Side chains at a minibinder's interface with trans-hexaprenyltranstransferase

The starting design is a 65-residue minibinder that lays two helices and their connecting loop against a helical, largely basic face of trans-hexaprenyltranstransferase from Thermoanaerobacterium. All structures and binding changes here are computed, and none has been confirmed by measurement.

Target sequence: MFDKYEFVKEDMKKIDEFILANVKTNSPTIKKAIDDLVLSGGKRIRPLLVIAIARMGEYSEEKIIPIAASIEIMHMATLIHDDIIDDSKMRRGQKSVQSKYGKETAVFTGDFLFSQAFNLIADIISKENLKLIAKGVKAICEGEIEQFDNRYNLDLSIKKYLKRIYRKTALLFAISCESGASQAGLPKEMIRAMRHFGLEIGTAFQIVDDILDYEGVERVVGKPLGSDLLNGIYTLPLIYALKTDRKKVIKGILRKRDLSRRDVNCIIKEVKLSGGIDYAKELALKYVKKAVKYLEVIPDCEQKSLMMDIADDVLKRNH

Starting binder: LIEPDLRGVTNESELFFLYIDIIDEIFDSDDDNPDNVIDTIDDQARYADAAYDEAVAAAREEARR

In silico complex, binder last:
């Protein structure tokens, strides 16, 4: 919770109000799906980073709020589409868009959100930043295709996993940080440092998210444990475990066509015993430490303190 | 280190996309030690930044003539 920073409470409210007021459609079904997703909550870390960084430079609310909102809208679009691909029924403790409204509506809602995100900023940001955001969306799509193509790959390497989450997650964090920095006119050294802060923190964020599928509390996480595993999406704790003496037992179970809940629980137990969760936590810590190092270029200010708090919170996430 | 191809790189956002291509190449190496990847990415970023800044400075000096 970052409400101790006065601007955070006000600016996050403005971002949510901007999304609700400016993402308009003639479809009542798509509008309701969008409103349900916006109102279901979320930490809003990506738009928060845009705001915090931009406030270190020439801050224009009329420019920065739409940029922050559009990045969050792009993020929401990816969540909707991911839930279709993964056949995920729950998101943030509620029915996913595809579960509630059907897969076709979910596809169209995600497509609409991408279109609206660009529409909201096309005349506001520089052409260079618009191209960056568009190429970032392309990279996310390529990462999702690679994740799909590598489903059930028992030989997936740690580096292939890191490349996947770099494209899937870290790039949008980096684009958020760079967009805030560049559009507020920060010096090039700070733009570069904020880009790298975003890359490192986004990578750590996704590693922690993947850990939660193995040791989270289902009510707090908002989905059943082992959901990635059931979809053949192998993440860092399991990838590490497959490099230990536990690989024979784990591979034996994973060769089944349909995994039971008992099979999933057995794999989770074996991954814990392998040290795979501890390894993933240690790697996430390394990325957070590198992110914090990039903040050293920033003079002491409340925005720097907020970014330090965000980095610390990544390691403490329970959802 | 991978030599950055700076042709067509005219701003910080295009420099970032050059990073993306270079980082992909680093992840595709055979070394599965993530510590090596982390350090290589940092070194590569500094190398590309320096090469870009040098190219910009050279272009500005040429334009004065």
């Amino acid at each position: 919770m970052f409400d101790k920073y006065e601007f955070v409470k006000e600016d996050m409210k403005k971002i949510d109000e901007f999304i609700l007021a400016n993402v308009k459609t003639n479809s009542p079904t798509i509008k309701k799906a969008i409103d349900d997703l916006v109102l279901s909550g979320g930490k809003r870390i990506r738009p928060l980073l845009v705001i915090a960084i931009a406030r270190m430079g020439e801050y224009s609310e009329e420019k920065i709020i739409p940029i922050a909102a559009s990045i969050e809208i792009m993020h929401m679009a990816t969540l909707i589409h991911d839930d279709i691909i993964d056949d995920s029924k729950m998101r943030r403790g509620q029915k996913s868009v595809q579960s509630k409204y059907g897969k076709e509506t979910a596809v169209f809602t995600g497509d609409f959100l991408f279109s609206q995100a660009f529409n909201l900023i096309a005349d506001i940001i520089s052409k260079e930043n618009l191209k960056l955001i568009a190429k970032g969306v392309k990279a996310i799509c390529e990462g999702e295709i690679e994740q799909f193509d590598n489903r059930y790959n028992l030989d997936l390497s740690i580096k292939k996993y890191l490349k996947r989450i770099y494209r899937k997650t870290a790039l949008l964090f980096a684009i958020s940080c760079e967009s805030g920095a560049s559009q507020a006119g920060l010096p090039k050294e700070m733009i570069r440092a904020m880009r790298h802060f975003g890359l490192e923190i986004g990578t750590a964020f996704q590693i922690v998210d993947d850990i939660l599928d193995y040791e989270g509390v289902e009510r707090v996480v908002g989905k059943p444990l082992g959901s990635d595993l059931l979809n053949g999406i192998y993440t860092l704790p399991l990838i590490y475990a497959l490099k230990t003496d536990r690989k024979k037992v784990i591979k034996g179970i994973l060769r089944k066509r349909d995994l039971s809940r008992r099979d999933v629980n057995c794999i989770i137990k074996e991954v814990k015993l392998s040290g795979g969760i501890d390894y993933a936590k240690e790697l996430a810590l390394k990325y957070v430490k590198k992110a914090v190092k990039y903040l050293e270029v920033i003079p002491d200010c409340e925005q720097k303190s907020l970014m330090m708090d965000i980095a610390d919170d990544v390691l403490k996430r329970n959802h | 280190l991978i030599e950055p191809d700076l042709r067509g790189v005219t701003n910080e956002s295009e420099l970032f996309f050059l990073y993306i291509d270079i980082i992909d190449e680093i992840f595709d190496s055979d070394d599965d030690n993530p510590d090596n990847v982390i350090d290589t990415i940092d070194d590569q970023a500094r190398y590309a930044d320096a090469a870009y800044d040098e190219a910009v400075a050279a272009a500005r000096e040429e334009a004065r003539r």

Below, residues numbered above 100 are the target's and the rest are the binder's. On the first helix, Phe16, Phe17, Ile20 and Phe27 cover a strip that includes Leu132, Leu171, Tyr166 and Leu162. The loop hydrogen-bonds to Lys159, the second helix rests Ile38 against Tyr287, and acidic side chains on both helices pair with target lysines and arginines. Each step mutates the incumbent, the best design so far.

Which is predicted to bind more tightly, the D49Y variant or the starting design? The variant, which becomes the incumbent. Asp49, on the second helix, forms a salt bridge with Arg192. Tyrosine gives up the charge but still lies against that arginine, adds contact with His196, and hydrogen-bonds to Arg195 and His196. Its longer reach and polar tip probably more than repay the lost ion pair.

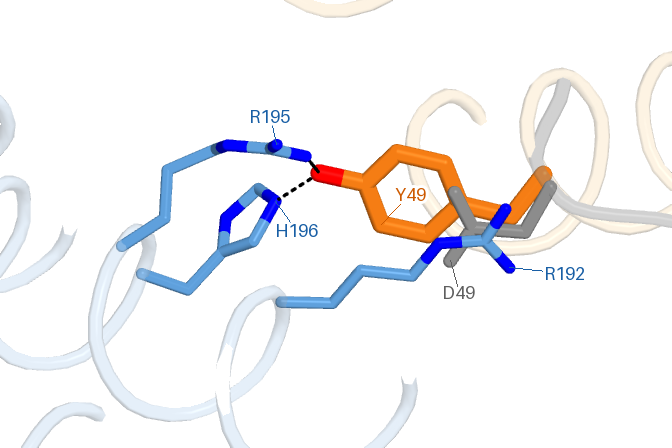
D49Y beside Arg192, Arg195 and His196, with the old side chain gray, the new one orange and target residues blue. Dashes in these pictures mark polar contacts in a single prediction; a bond that most other predictions lack is treated as absent in the text.

Is N11K+F16Q+P34Q+Y49T expected to improve, impair or maintain binding? It likely impairs it severely. In the incumbent, Asn11 touches Glu128, Phe16 sits among Leu132, Ala174 and Arg195, Pro34 meets Ile158, and Tyr49 holds His196. The variant cannot be placed reliably on the target, so its contacts are unknown. Losing two aromatic rings is a plausible cause, but no single mutation can be blamed.

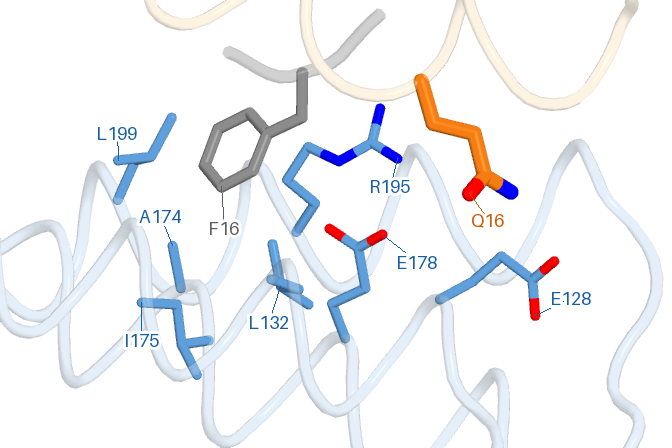
F16Q, with the variant laid onto the earlier design's pose, near target Leu132, Ala174 and Arg195.

Does predicted binding rise after D24E? No, it stays about flat, and Asp24 is kept. At this first-helix position either acid lies against Lys163 and pairs with Arg167, so the extra methylene seems to matter little.

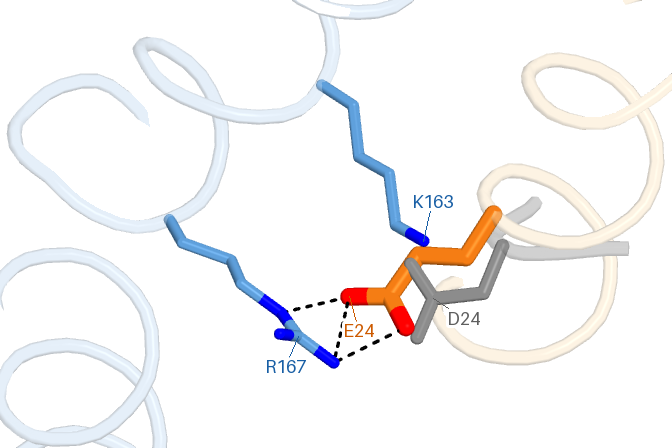
D24E with target Lys163 and Arg167.

Would S13Y+L15Q+I38L+D53W leave the target more firmly bound? No, far less firmly, by prediction. Ser13 and Leu15 only graze the target, whereas Ile38 fits against Leu162, Tyr287 and Lys290, and Asp53 pairs with Lys188 and Arg192. Tryptophan cannot keep those salt bridges, but with no dependable model of the bound variant, the cause remains open.

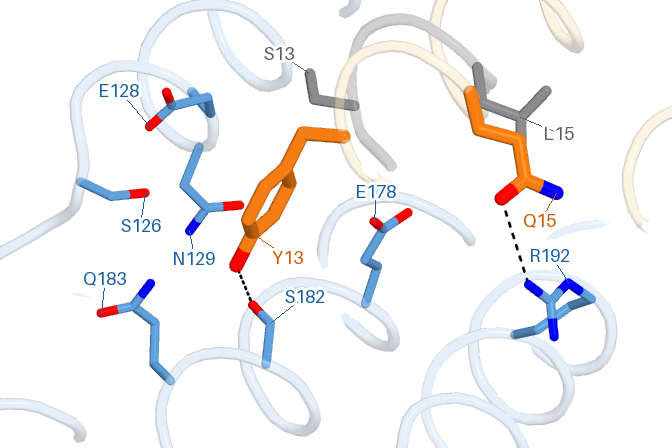
S13Y and L15Q with target residues including Glu128, Asn129 and Arg192.

Between the I20R variant and the incumbent, which is modelled as the tighter binder? The incumbent, by a wide margin. Ile20, midway along the first helix, rests on Leu171. Arginine trades that contact for a salt bridge to Glu142 and brings its positive charge near Arg167. The new pair apparently cannot offset the repulsion and lost hydrophobic packing.

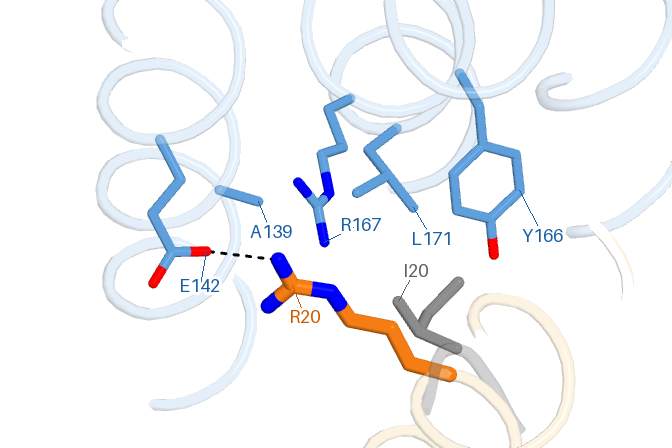
I20R among target Glu142, Arg167 and Leu171.

Should I22F strengthen, weaken or preserve binding? It is predicted to weaken it, so Ile22 stays. Neither side chain makes lasting contact with the target from this first-helix position. The loop's contacts shift and Ile38 leaves Leu162, which suggests an indirect effect without really explaining it.

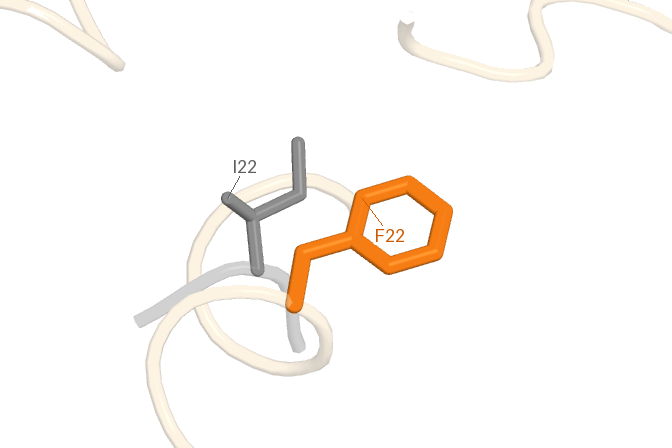
I22F, with no target residue close enough to be drawn.

Does computed binding go up with L15V+F17L+F27L+V37S? No, it falls. Position 15 loses its faint touch on Arg192, and Leu17 keeps Lys135 but not Leu132 or Gly136. Leu27 retains the ring's neighbours and adds Lys159, while Ser37 hydrogen-bonds to that lysine where valine leaned on it. Reduced hydrophobic bulk may be responsible, though this step cannot say where.

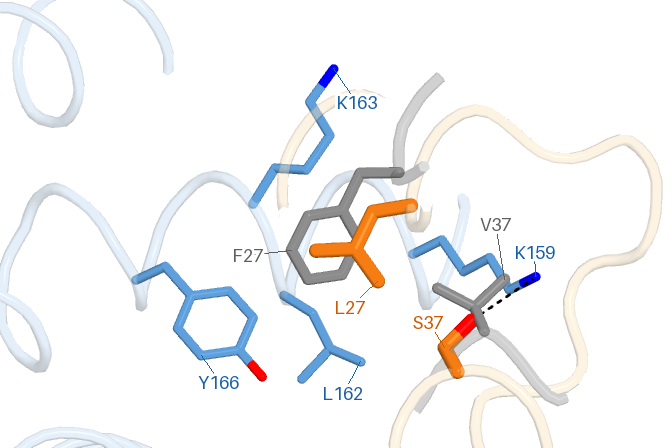
F27L and V37S with target Lys159, Leu162, Lys163 and Tyr166.

Is the target held more firmly after F27M+D42H+A45E+Y52N? No, the predicted hold is much weaker. Met27 reaches Lys159 but loses the phenylalanine's contact with Tyr166. On the second helix, His42 touches Lys290 without the aspartate's salt bridge, Glu45 meets His196 and Tyr294 where alanine hardly reached the target, and position 52 still just brushes Arg192. The missing aromatic contact is one possible cause among several.

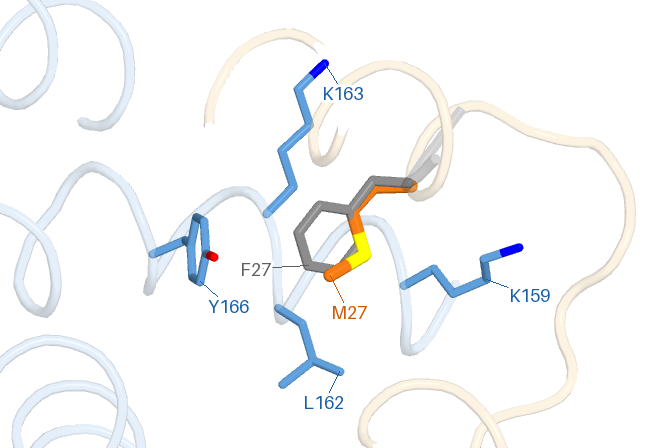
F27M with target Lys159, Leu162, Lys163 and Tyr166.

Which should bind more tightly, E12Q+D31E+I38E+D42W or the incumbent? The prediction strongly favors the incumbent. Gln12, early in the first helix, has hydrogen bonds to Arg192 and Arg195 where glutamate had salt bridges. Glu38 loses Leu162 and puts a negative charge beside Glu200. Trp42 exchanges the Lys290 salt bridge for contact with His196 and Tyr294, while Glu31 keeps the loop's backbone bond to Lys159. Together these suggest poorer charge matching.

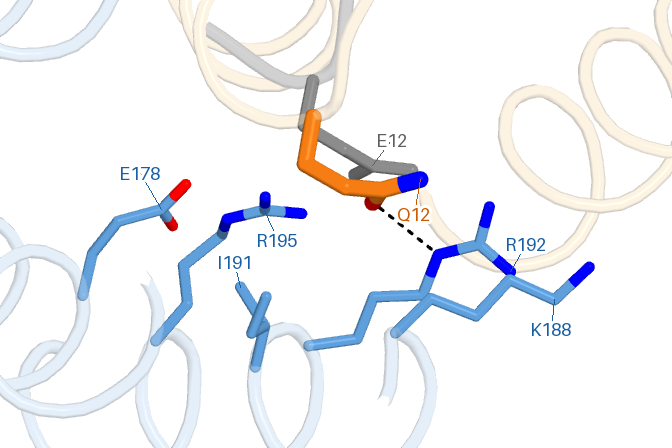
E12Q near target Lys188, Arg192 and Arg195.

Is F17L alone likely to improve, impair or maintain binding? It is predicted to improve it greatly, and it joins D49Y in the incumbent. Leucine keeps Leu132 and Lys135 while releasing Gly136. Nearby, Ile20 now touches Lys135 and Asp21 forms a salt bridge with it, although Asp24 loses Lys163 and Arg167. The smaller side chain may let the first helix settle more favorably. The earlier setback involving F17L therefore probably came from its companion mutations or from the combination.

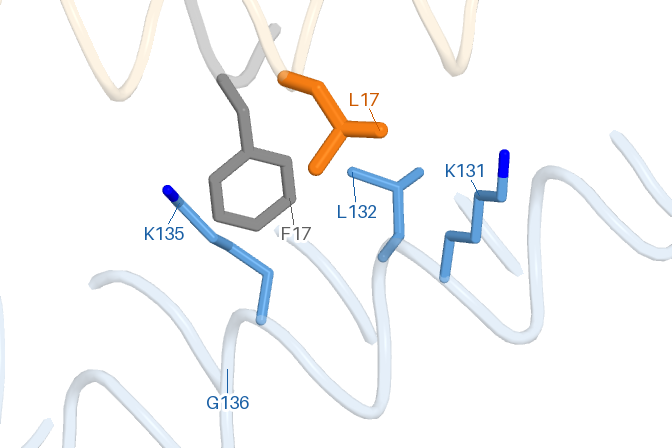
F17L with target Lys131, Leu132, Lys135 and Gly136.

Does D42S raise the predicted affinity? No, it stays roughly level, and the incumbent stands. Asp42 pairs with Lys290 but also sits near the like charge of Glu200. Serine hydrogen-bonds to Lys290 instead, so the lost attraction and the relieved repulsion may cancel.

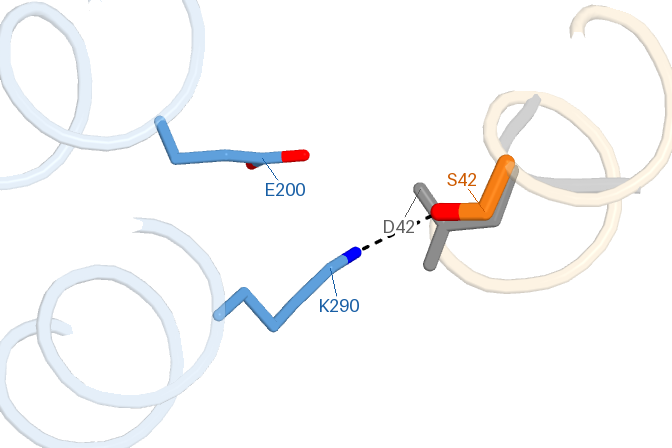
D42S with target Glu200 and Lys290.

Might F16A give a firmer grip on the target? No, the modelled grip is weaker, so Phe16 remains. Its ring spans Leu132, Leu171, Ala174, Ile175, Glu178 and Arg195, of which alanine reaches only Leu132 and Arg195. Asp24 regains Arg167, but that apparently cannot make up for leaving a largely hydrophobic pocket unfilled.

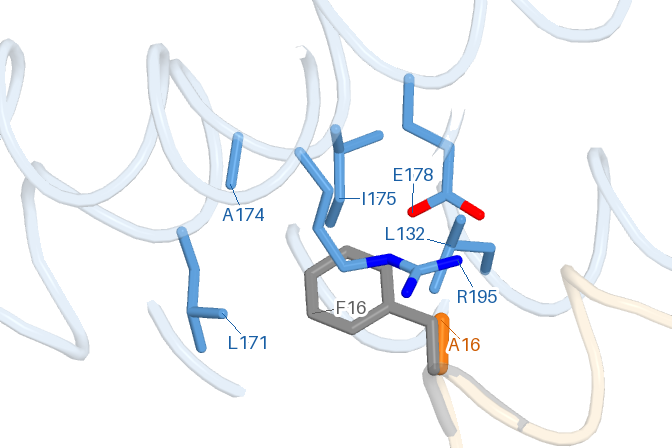
F16A among target Leu132, Leu171, Ala174, Ile175, Glu178 and Arg195.

Comparing L1M+R7S+P34V+D42S with the incumbent, which is expected to bind more tightly? The variant, and all four mutations are carried forward. Positions 1 and 7, in the opening loop, have no persistent target contact before or after. Val34 touches Ile158 as proline did, Ser42 again swaps the Lys290 salt bridge for a hydrogen bond, and Ile38 gains contact with that lysine. Since D42S alone changes little, the benefit probably involves the others, but the contacts do not show how.

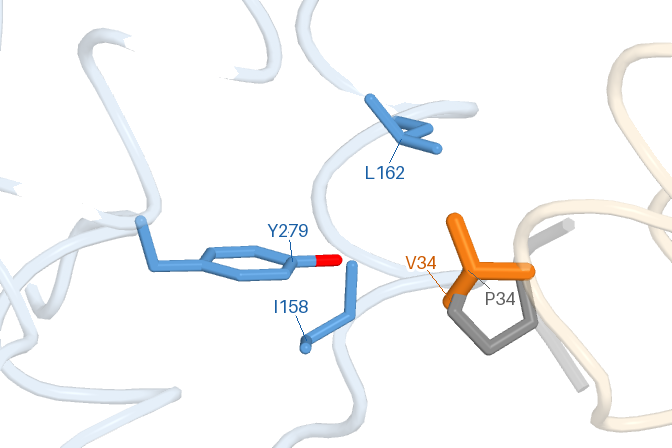
P34V near target Ile158, Leu162 and Tyr279.

Will L15P help, harm or maintain binding? It is predicted to harm it badly, and the incumbent is unchanged. Leucine and proline both only skim the target around Arg192, yet Glu12 loses its contact with Lys188 and its salt bridge to Arg192. Proline lacks the backbone hydrogen that helices rely on, so it may distort the turn that positions Glu12.

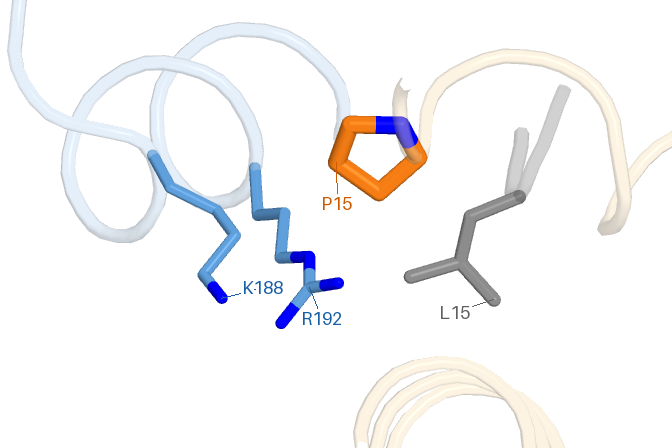
L15P with target Lys188 and Arg192.

The best design overall carries L1M+R7S+F17L+P34V+D42S+D49Y and is predicted to bind far better than the start, with a confidently modelled interface.

Final binder: MIEPDLSGVTNESELFLLYIDIIDEIFDSDDDNVDNVIDTISDQARYAYAAYDEAVAAAREEARR

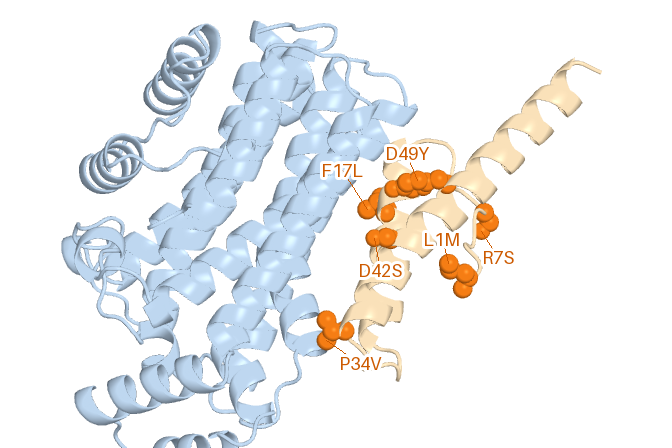
The whole final complex, with the target pale blue, the binder pale orange and side chains that differ from the start as orange spheres.

Against this target, the predictions favor a well-fitted hydrophobic face on the binder's first helix: a large ring at 16, leucine over phenylalanine at 17, and a nonpolar side chain at 20. On the second helix they favor tyrosine at 49, within reach of Arg192, Arg195 and His196. Phe27 and Ile38 also supply packing, and acids at 12 and 53 meet the basic patch around Arg192, though these four were changed only in groups. The modelled interface further pairs acids at 21, 28, 32 and 35 with target lysines. Position 24 tolerates either acid, and 42 accepts aspartate or serine.

The predictions argue against emptying the pocket at 16, placing arginine at 20 beside Arg167, putting proline at 15 or enlarging Ile22 to phenylalanine. The last two suggest that residues with little or no target contact can still affect how the interface fits.